# Nanobody mutations against a phage tail protein

The target is a phage tail protein from Gammaproteobacteria.

Target sequence: MAKVTELKKPIKRGEKEITSINFQEPNSGSLRGLELMAIMRMDVTQVRKLVPRISDITEAEFDTLCPADLASVCADVVGFFME

Starting nanobody binder, numbered sequentially rather than by an antibody scheme: QVQLQESGGGLVQPGGSLRLSCAASGSSISGYLVGWYRQAPGKQRELVAAITSSRAIQYADSVKGRFTISRDNAKNTVYLQMNSLKPEDTAVYYCTAFDVTEMEEYWGQGTQVTVSS

Every structure, and every gain, loss or neutral effect described here, is computed rather than measured.

## Ser54 to Glu

Is mutating the binder's Ser54 to Glu predicted to strengthen binding to the target? No, predicted binding gets weaker than in the starting design, which serves as the reference.

Ser54, in CDR2, rests against the target's terminal Glu83. The mutant cannot be placed reliably on the target, so its contacts are unknown. Repulsion between neighbouring carboxylates is a plausible cause, and Ser stays.

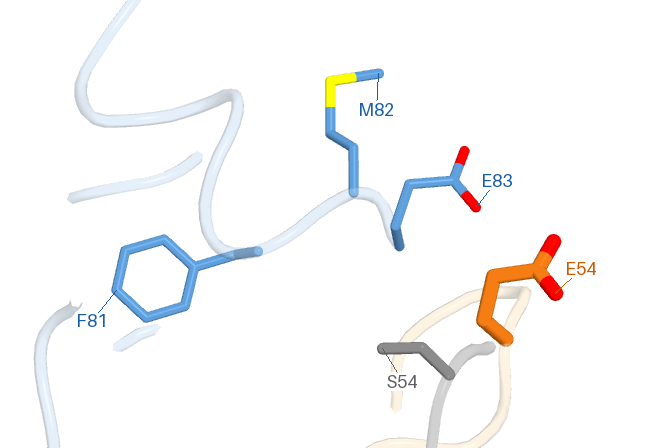
Ser54 to Glu near the target's Phe81, Met82 and Glu83, with the old side chain gray, the new one orange and target residues blue. These views use one predicted model apiece and draw its polar contacts as dashes; the discussion ignores those that don't recur across predictions.

## Ser54 to Asn

Does Ser54 to Asn leave predicted binding unchanged? Yes, it is about the same.

Serine's contact with the target's Glu83 gives way to glancing contacts with Phe81, Met82 and Glu83. The uncharged amide seems tolerable beside the acidic chain end, but it finds no hydrogen-bond partner. The reference keeps Ser.

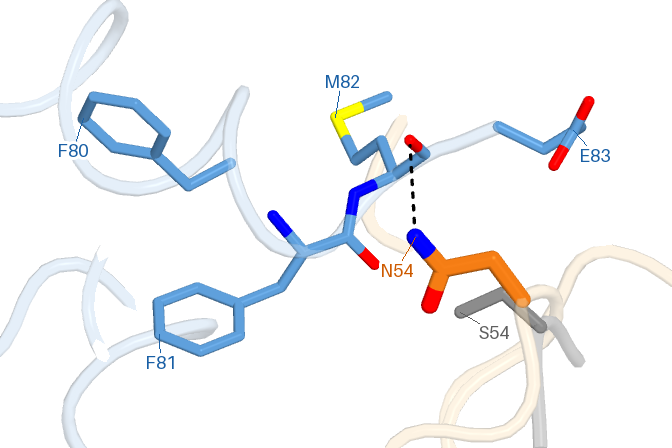
Ser54 to Asn beside target residues Phe80 through Glu83.

## Met103 to Arg

Can Met103 to Arg be regarded as beneficial for engaging the target? Yes, it is predicted to help, and this mutant becomes the reference.

In CDR3, Met103 only leans on the target's Arg41. Arginine keeps that contact, reaches Met42 and hydrogen-bonds to the backbone of Met40 and Arg41. These target residues end a helix, where backbone carbonyls are often free to accept hydrogen bonds. That may be why a positive side chain does well here despite the nearby target arginine.

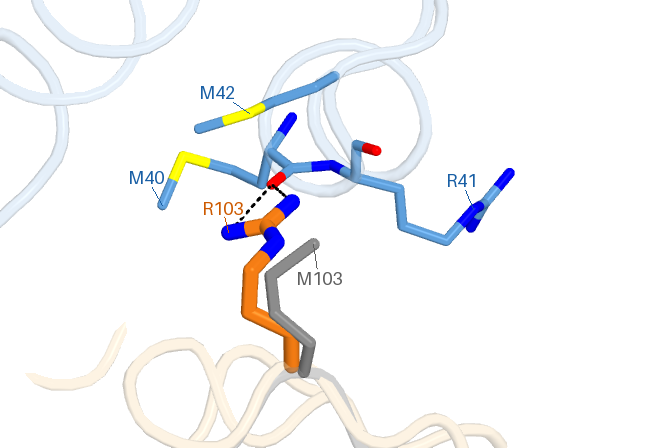
Met103 to Arg with the target's Met40, Arg41 and Met42.

## Val100 to Phe

Should Val100 to Phe be avoided? Yes, predicted binding drops sharply.

Val100 in CDR3 sits against the target's Met40 and Met82. Phenylalanine is also hydrophobic, yet the mutant yields no dependable model of the complex. The ring is probably too large for the space by these methionines, and Val is retained.

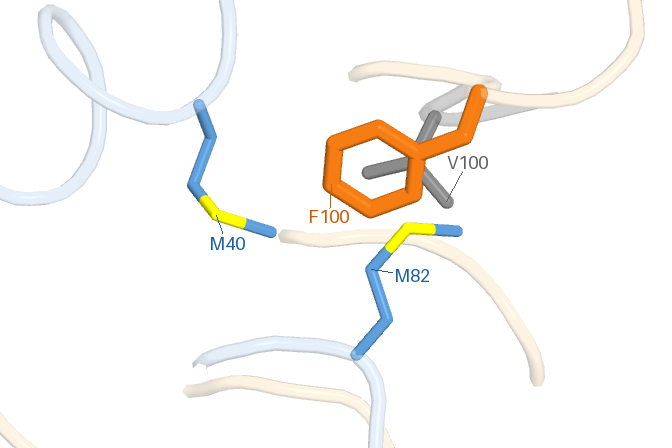
Val100 to Phe with the target's Met40 and Met82.

## Thr52 to Ala

Is Thr52 to Ala expected to strengthen binding? No, modelled binding stays about the same.

Thr52 in CDR2 only grazes the target's Leu36, and alanine grazes Leu36 and Phe81. Threonine's hydroxyl and methyl groups apparently contribute little in this arrangement, so removing them costs little. The reference keeps Thr.

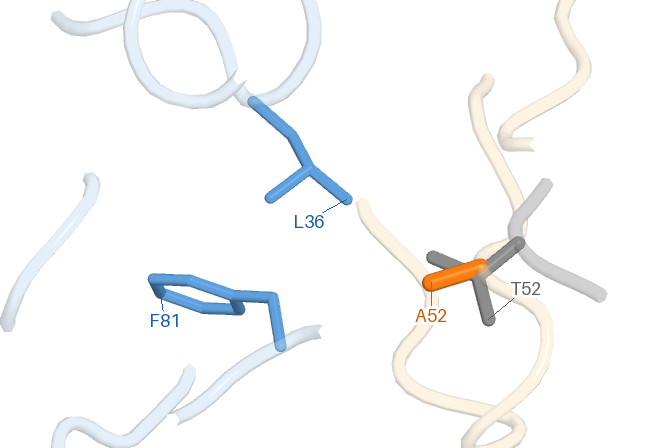
Thr52 to Ala near the target's Leu36 and Phe81.

## Val34 to Phe

Does Val34 to Phe leave binding unchanged in the model? Yes, essentially unchanged.

Either side chain leaves this CDR1 position in only marginal contact with the target's Met37. Nearby, the binder's Ala50 and Gln58 gain contact with the target's Leu36, while the binder's Leu33 loses it. Position 34 usually faces the nanobody's core, so the ring may simply nudge its neighbours. The mutation is not kept.

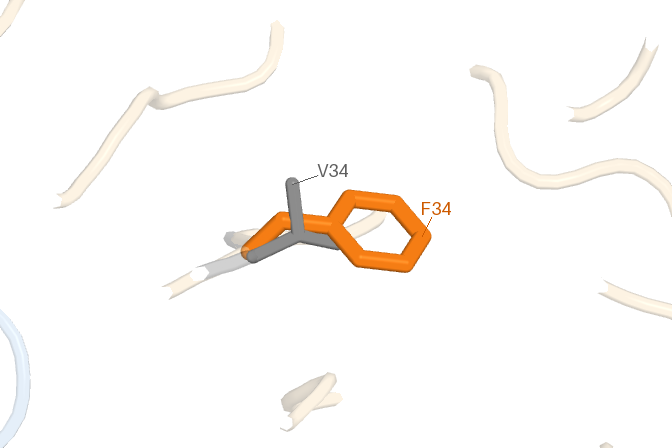
Val34 to Phe, with no target residue close enough to be drawn.

## Thr96 to Gly

Can Thr96 to Gly be counted as beneficial? No, it is predicted to be highly detrimental.

Thr96, at the base of CDR3, lies against the target's Met37. With glycine, the position of the binder on the target becomes uncertain. Losing the side chain presumably removes support for Met37, and glycine's flexibility may also loosen the strand leading into the loop. Thr stays.

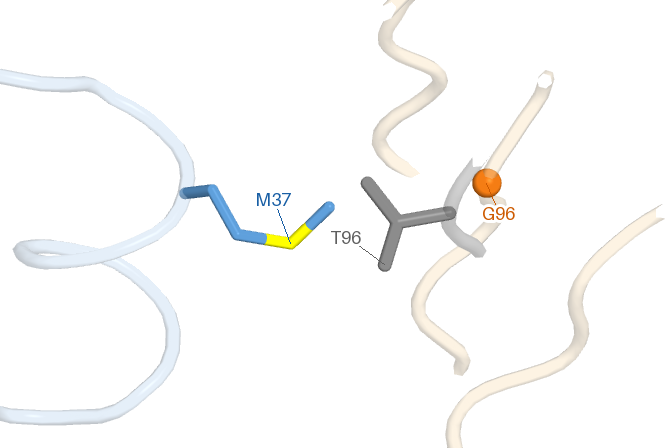
Thr96 to Gly beside the target's Met37.

## Leu33 to Ala

Should Leu33 to Ala be avoided? No, it boosts predicted binding greatly, and the mutant is the new reference.

Leu33 in CDR1 touches the target's Leu36, Met37 and Met40. Alanine keeps both methionine contacts and gives up Leu36. The binder's Ala50 and Thr52 now meet Leu36, and Thr52 also reaches Met40, although Val100 loses its contact with Met40.

The likely explanation is that leucine props the surfaces apart, whereas a methyl group lets CDR2 settle onto the target's hydrophobic helix. A residue can touch the target extensively and still be too big for its place.

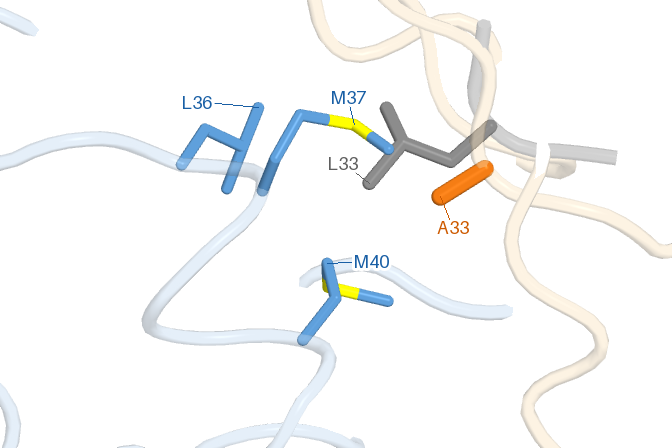
Leu33 to Ala with the target's Leu36, Met37 and Met40.

## Ser53 to Arg

Does Ser53 to Arg strengthen predicted binding? No, it becomes much weaker.

Ser53 in CDR2 just brushes the target's Met82. Arginine hydrogen-bonds to that residue's backbone, while the binder's Ser54 gains hydrogen bonds to the backbone of Glu83 and its Leu47 meets Met37. However, the binder's Ala33 loses Met37, and Thr52 loses Leu36 and Met40. The new polar contacts seem to come at the expense of more valuable hydrophobic packing, and Ser is retained.

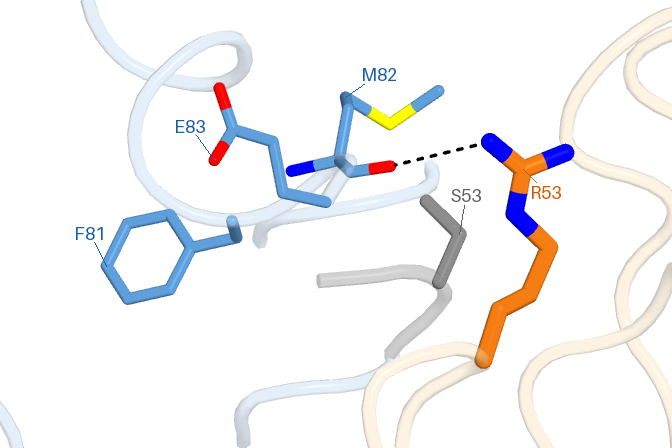
Ser53 to Arg near the target's Phe81, Met82 and Glu83.

## Gly35 to Leu

Is Gly35 to Leu expected to leave binding unchanged? No, predicted binding goes down steeply.

Gly35, at the end of CDR1, makes only faint contact with the target's Met37. The leucine mutant has no trustworthy docked structure to inspect. One reading is that glycine leaves room for the methionine and a side chain takes that room away. The reference keeps Gly.

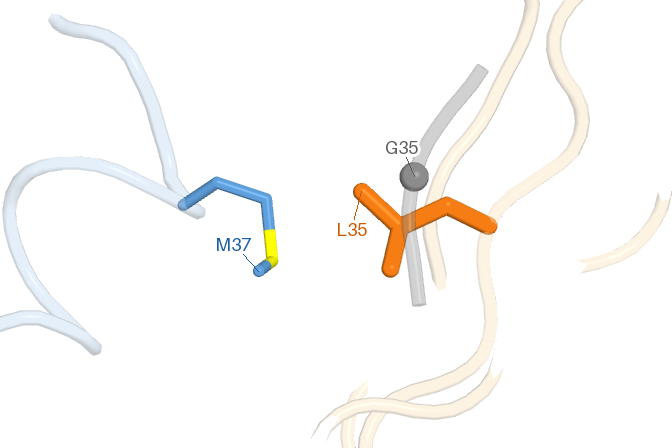
Gly35 to Leu beside the target's Met37.

## Ala50 to Leu

Can Ala50 to Leu be regarded as helpful for engaging the target? No, the prediction is that it does considerable harm.

Both alanine and leucine at this CDR2 position contact the target's Leu36 and Met37. In the mutant, the binder's Ser53 hydrogen-bonds to the backbone of Glu83, and its Ser54 and Ala56 meet Phe81. But Ala33 loses the target's Met37, and framework Tyr37 loses both its hydrogen bond and its packing with the target's Glu35. The extra bulk appears to tilt the binder away from these anchors, so Ala stays.

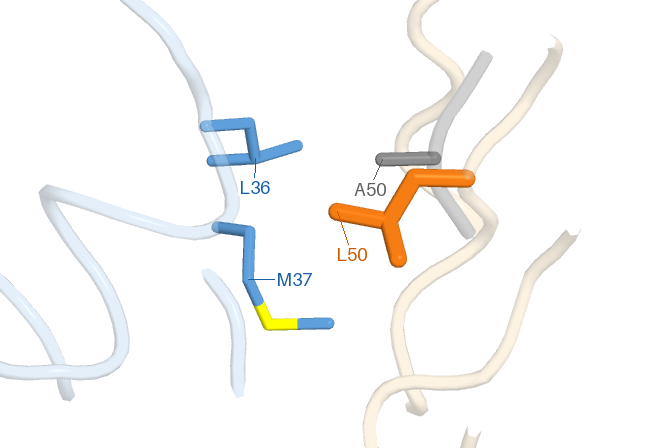
Ala50 to Leu with the target's Leu36 and Met37.

## Phe98 to Pro

Should Phe98 to Pro be avoided? Yes, computed binding falls a long way.

Phe98 in CDR3 lies against the target's Met40 and Arg41. Proline touches both and adds Met37. New hydrogen bonds also link the binder's Tyr37 to Arg41, Ser53 to the Glu83 backbone and Ser54 to the Phe81 backbone.

Further along CDR3, though, Val100 loses the target's Met82, and Arg103 loses Met42 and its hydrogen bond to the Arg41 backbone. Proline probably reshapes the loop, and it cannot offer the broad aromatic face that suits methionine and arginine. Phe is kept.

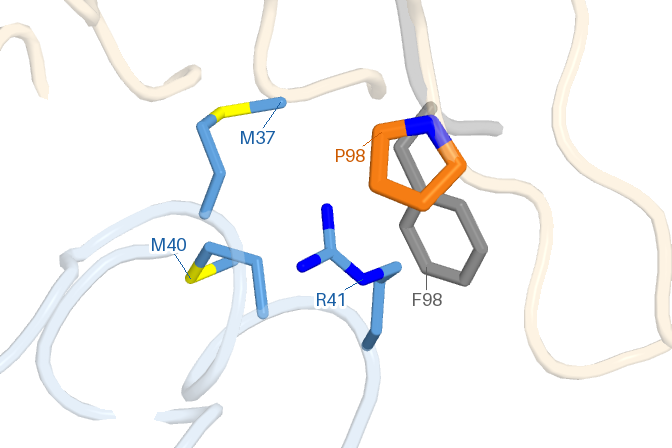
Phe98 to Pro with the target's Met37, Met40 and Arg41.

## Arg103 to Phe

Is Arg103 to Phe predicted to strengthen binding? No, it stays about level.

Phenylalanine keeps the contact with the target's Arg41 but gives up Met42 and the hydrogen bonds to the Met40 and Arg41 backbone. The ring may compensate by lying against Arg41, or those bonds may matter little in the present reference. Either way they appear dispensable, though Arg stays in the absence of a gain.

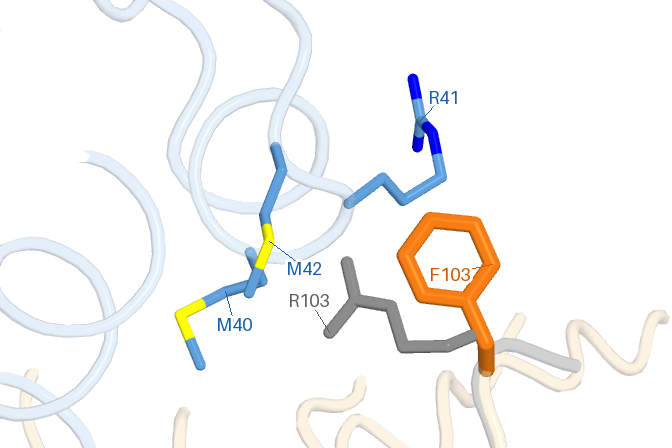
Arg103 to Phe with the target's Met40, Arg41 and Met42.

## Ser54 to Asn, with Ala33 and Arg103 present

Does Ser54 to Asn leave predicted binding unchanged in this background? No, it goes up, and the mutant becomes the reference.

Here Ser54 hydrogen-bonds to the backbone of the target's Phe81 and touches Met82 and Glu83. Asparagine bonds to the Phe80 backbone instead and fits against Phe81, Met82 and Glu83. The binder's Ser53 also gains a hydrogen bond to the Glu83 backbone, and its Ala56 meets Phe81.

The same mutation is neutral in the starting design. The repositioning of CDR2 that accompanies Ala33 may bring the amide within reach of a partner, although the two backgrounds also differ at position 103.

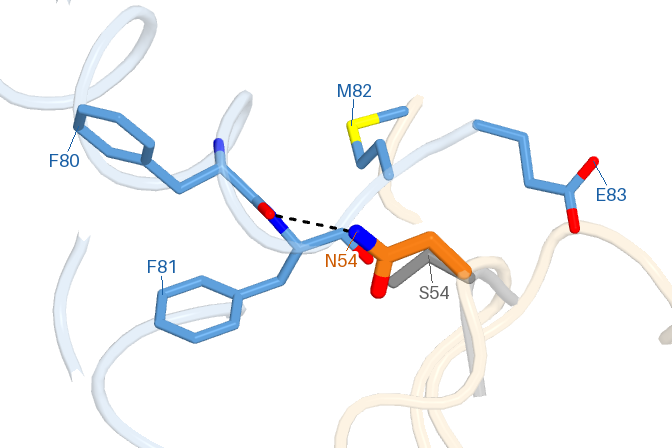
Ser54 to Asn with the target's Phe80, Phe81, Met82 and Glu83.

## Arg103 to Lys

Can Arg103 to Lys be regarded as beneficial? No, it is predicted to be inconsequential.

Arg103 hydrogen-bonds to the backbone of the target's Arg41 and touches Arg41 and Met42. Lysine holds no lasting contact with the target, while the binder's Val100 picks up the target's Val78. Since both Lys and Phe can stand in, position 103 now looks permissive, and the contacts alone do not fully explain arginine's earlier advantage over methionine. The reference keeps Arg.

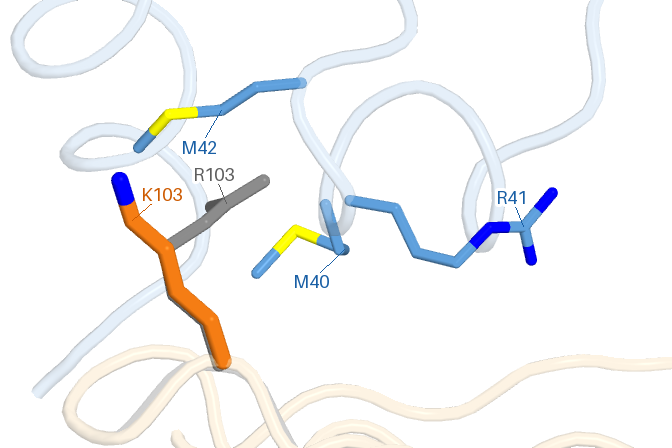
Arg103 to Lys near the target's Met40, Arg41 and Met42.

## Gly35 to Trp

Should Gly35 to Trp be avoided? Yes, modelled binding drops severely.

Where glycine hardly reaches the target's Met37, tryptophan presses against Met37 and Arg41, and the binder's Gln58 gains contact with Glu35. In exchange, the binder's Ala33 loses Met40, and its Tyr37 loses Met37 and the hydrogen bond to Glu35. Together with the leucine result, this suggests that bulk at position 35 crowds the centre of the interface. Gly stays.

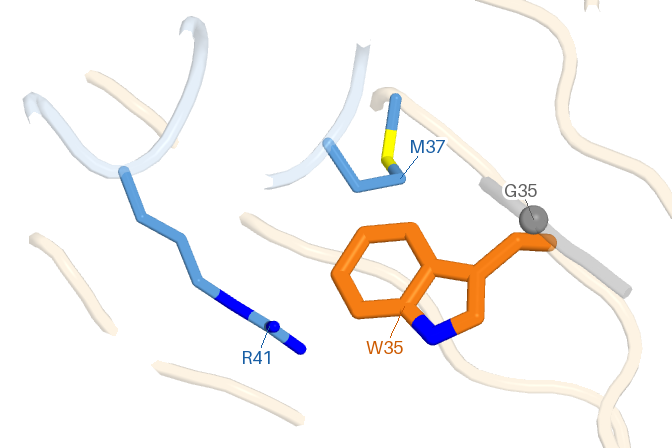
Gly35 to Trp with the target's Met37 and Arg41.

## Ala56 to Phe

Is Ala56 to Phe expected to strengthen binding? Yes, predicted binding is stronger, and this mutant takes over as the reference.

Ala56 in CDR2 touches only the target's Phe81. Phenylalanine keeps that contact and extends to Asn27, Leu31 and Leu36. The ring appears to cover a largely hydrophobic patch that alanine cannot reach, with enough room to leave the binder's other contacts intact.

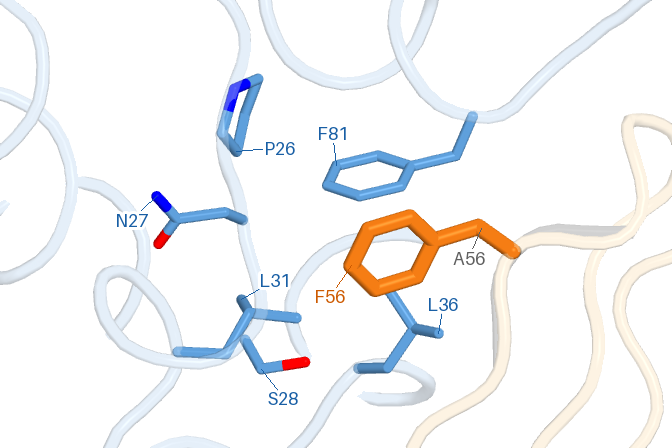
Ala56 to Phe among the target's Pro26, Asn27, Ser28, Leu31, Leu36 and Phe81.

## Asn54 to His

Does Asn54 to His leave computed binding unchanged? No, it goes down.

Asn54 hydrogen-bonds to the backbone of the target's Phe80 and lies along Phe81, Met82 and Glu83. Histidine maintains none of these contacts, and the binder's Arg103 gaining contact with the target's Arg41 does not make up the loss. The larger, rigid ring probably cannot match the amide's geometry, so Asn is retained.

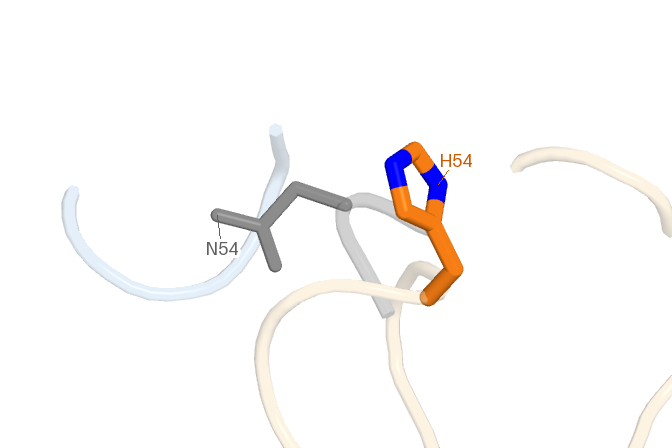
Asn54 to His, with the old binder laid onto the new pose and no target residue near enough to be drawn.

## What the target wants from a binder

The best design carries Leu33 to Ala, Ser54 to Asn, Ala56 to Phe and Met103 to Arg. It is predicted to bind far better than the starting nanobody, with a confidently modelled interface.

Final sequence: QVQLQESGGGLVQPGGSLRLSCAASGSSISGYAVGWYRQAPGKQRELVAAITSNRFIQYADSVKGRFTISRDNAKNTVYLQMNSLKPEDTAVYYCTAFDVTEREEYWGQGTQVTVSS

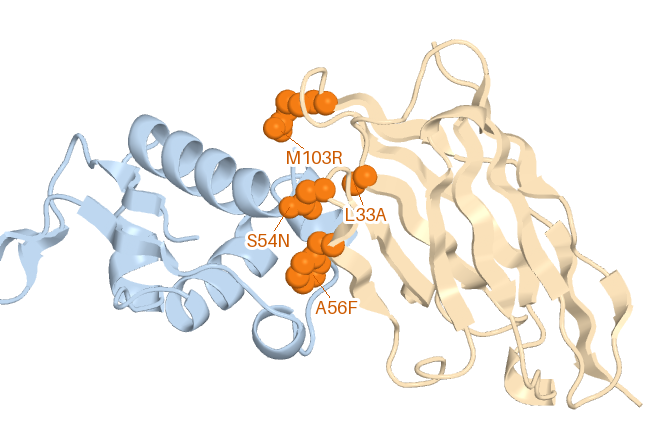
The final complex, with the target pale blue, the binder pale orange and the side chains that differ from the start as orange spheres.

The predictions favor a binder that makes room for the target's Leu36, Met37 and Met40. That means small residues at binder positions 33, 35 and 50, namely Ala, Gly and Ala, with Thr52 alongside. Smaller is not better everywhere, since Thr96 is preferred to Gly. Around this centre, the binder's Tyr37 hydrogen-bonds to the target's Glu35, Leu47 rests against the same residue, and Gln58 bonds to the backbone of Leu34 and Leu36. These anchors are not mutated directly, but disturbing Tyr37 accompanies large predicted losses.

Toward the target's C-terminus, the models favor compact, uncharged polar residues, with the binder's Ser53 and Asn54 bonding to the backbone of Glu83 and Phe80. Next to them, an aromatic ring at binder position 56 covers the target's Leu31, Leu36 and Phe81.

In CDR3, the predictions favor Phe98 against the target's Met40 and Arg41, and a modest hydrophobe, Val100, against Met82. The binder's Glu105 forms a salt bridge with Arg41 in the final model. Position 103 accepts Arg, Lys or Phe, and Arg103 is not among the final model's main contacts.

The choices predicted to weaken binding are bulk at binder positions 33, 35, 50 and 100, Arg at 53, Glu or His at 54, Gly at 96 and Pro at 98. Added contacts tend to help only when the fit around the target's Met37 and Met40 survives.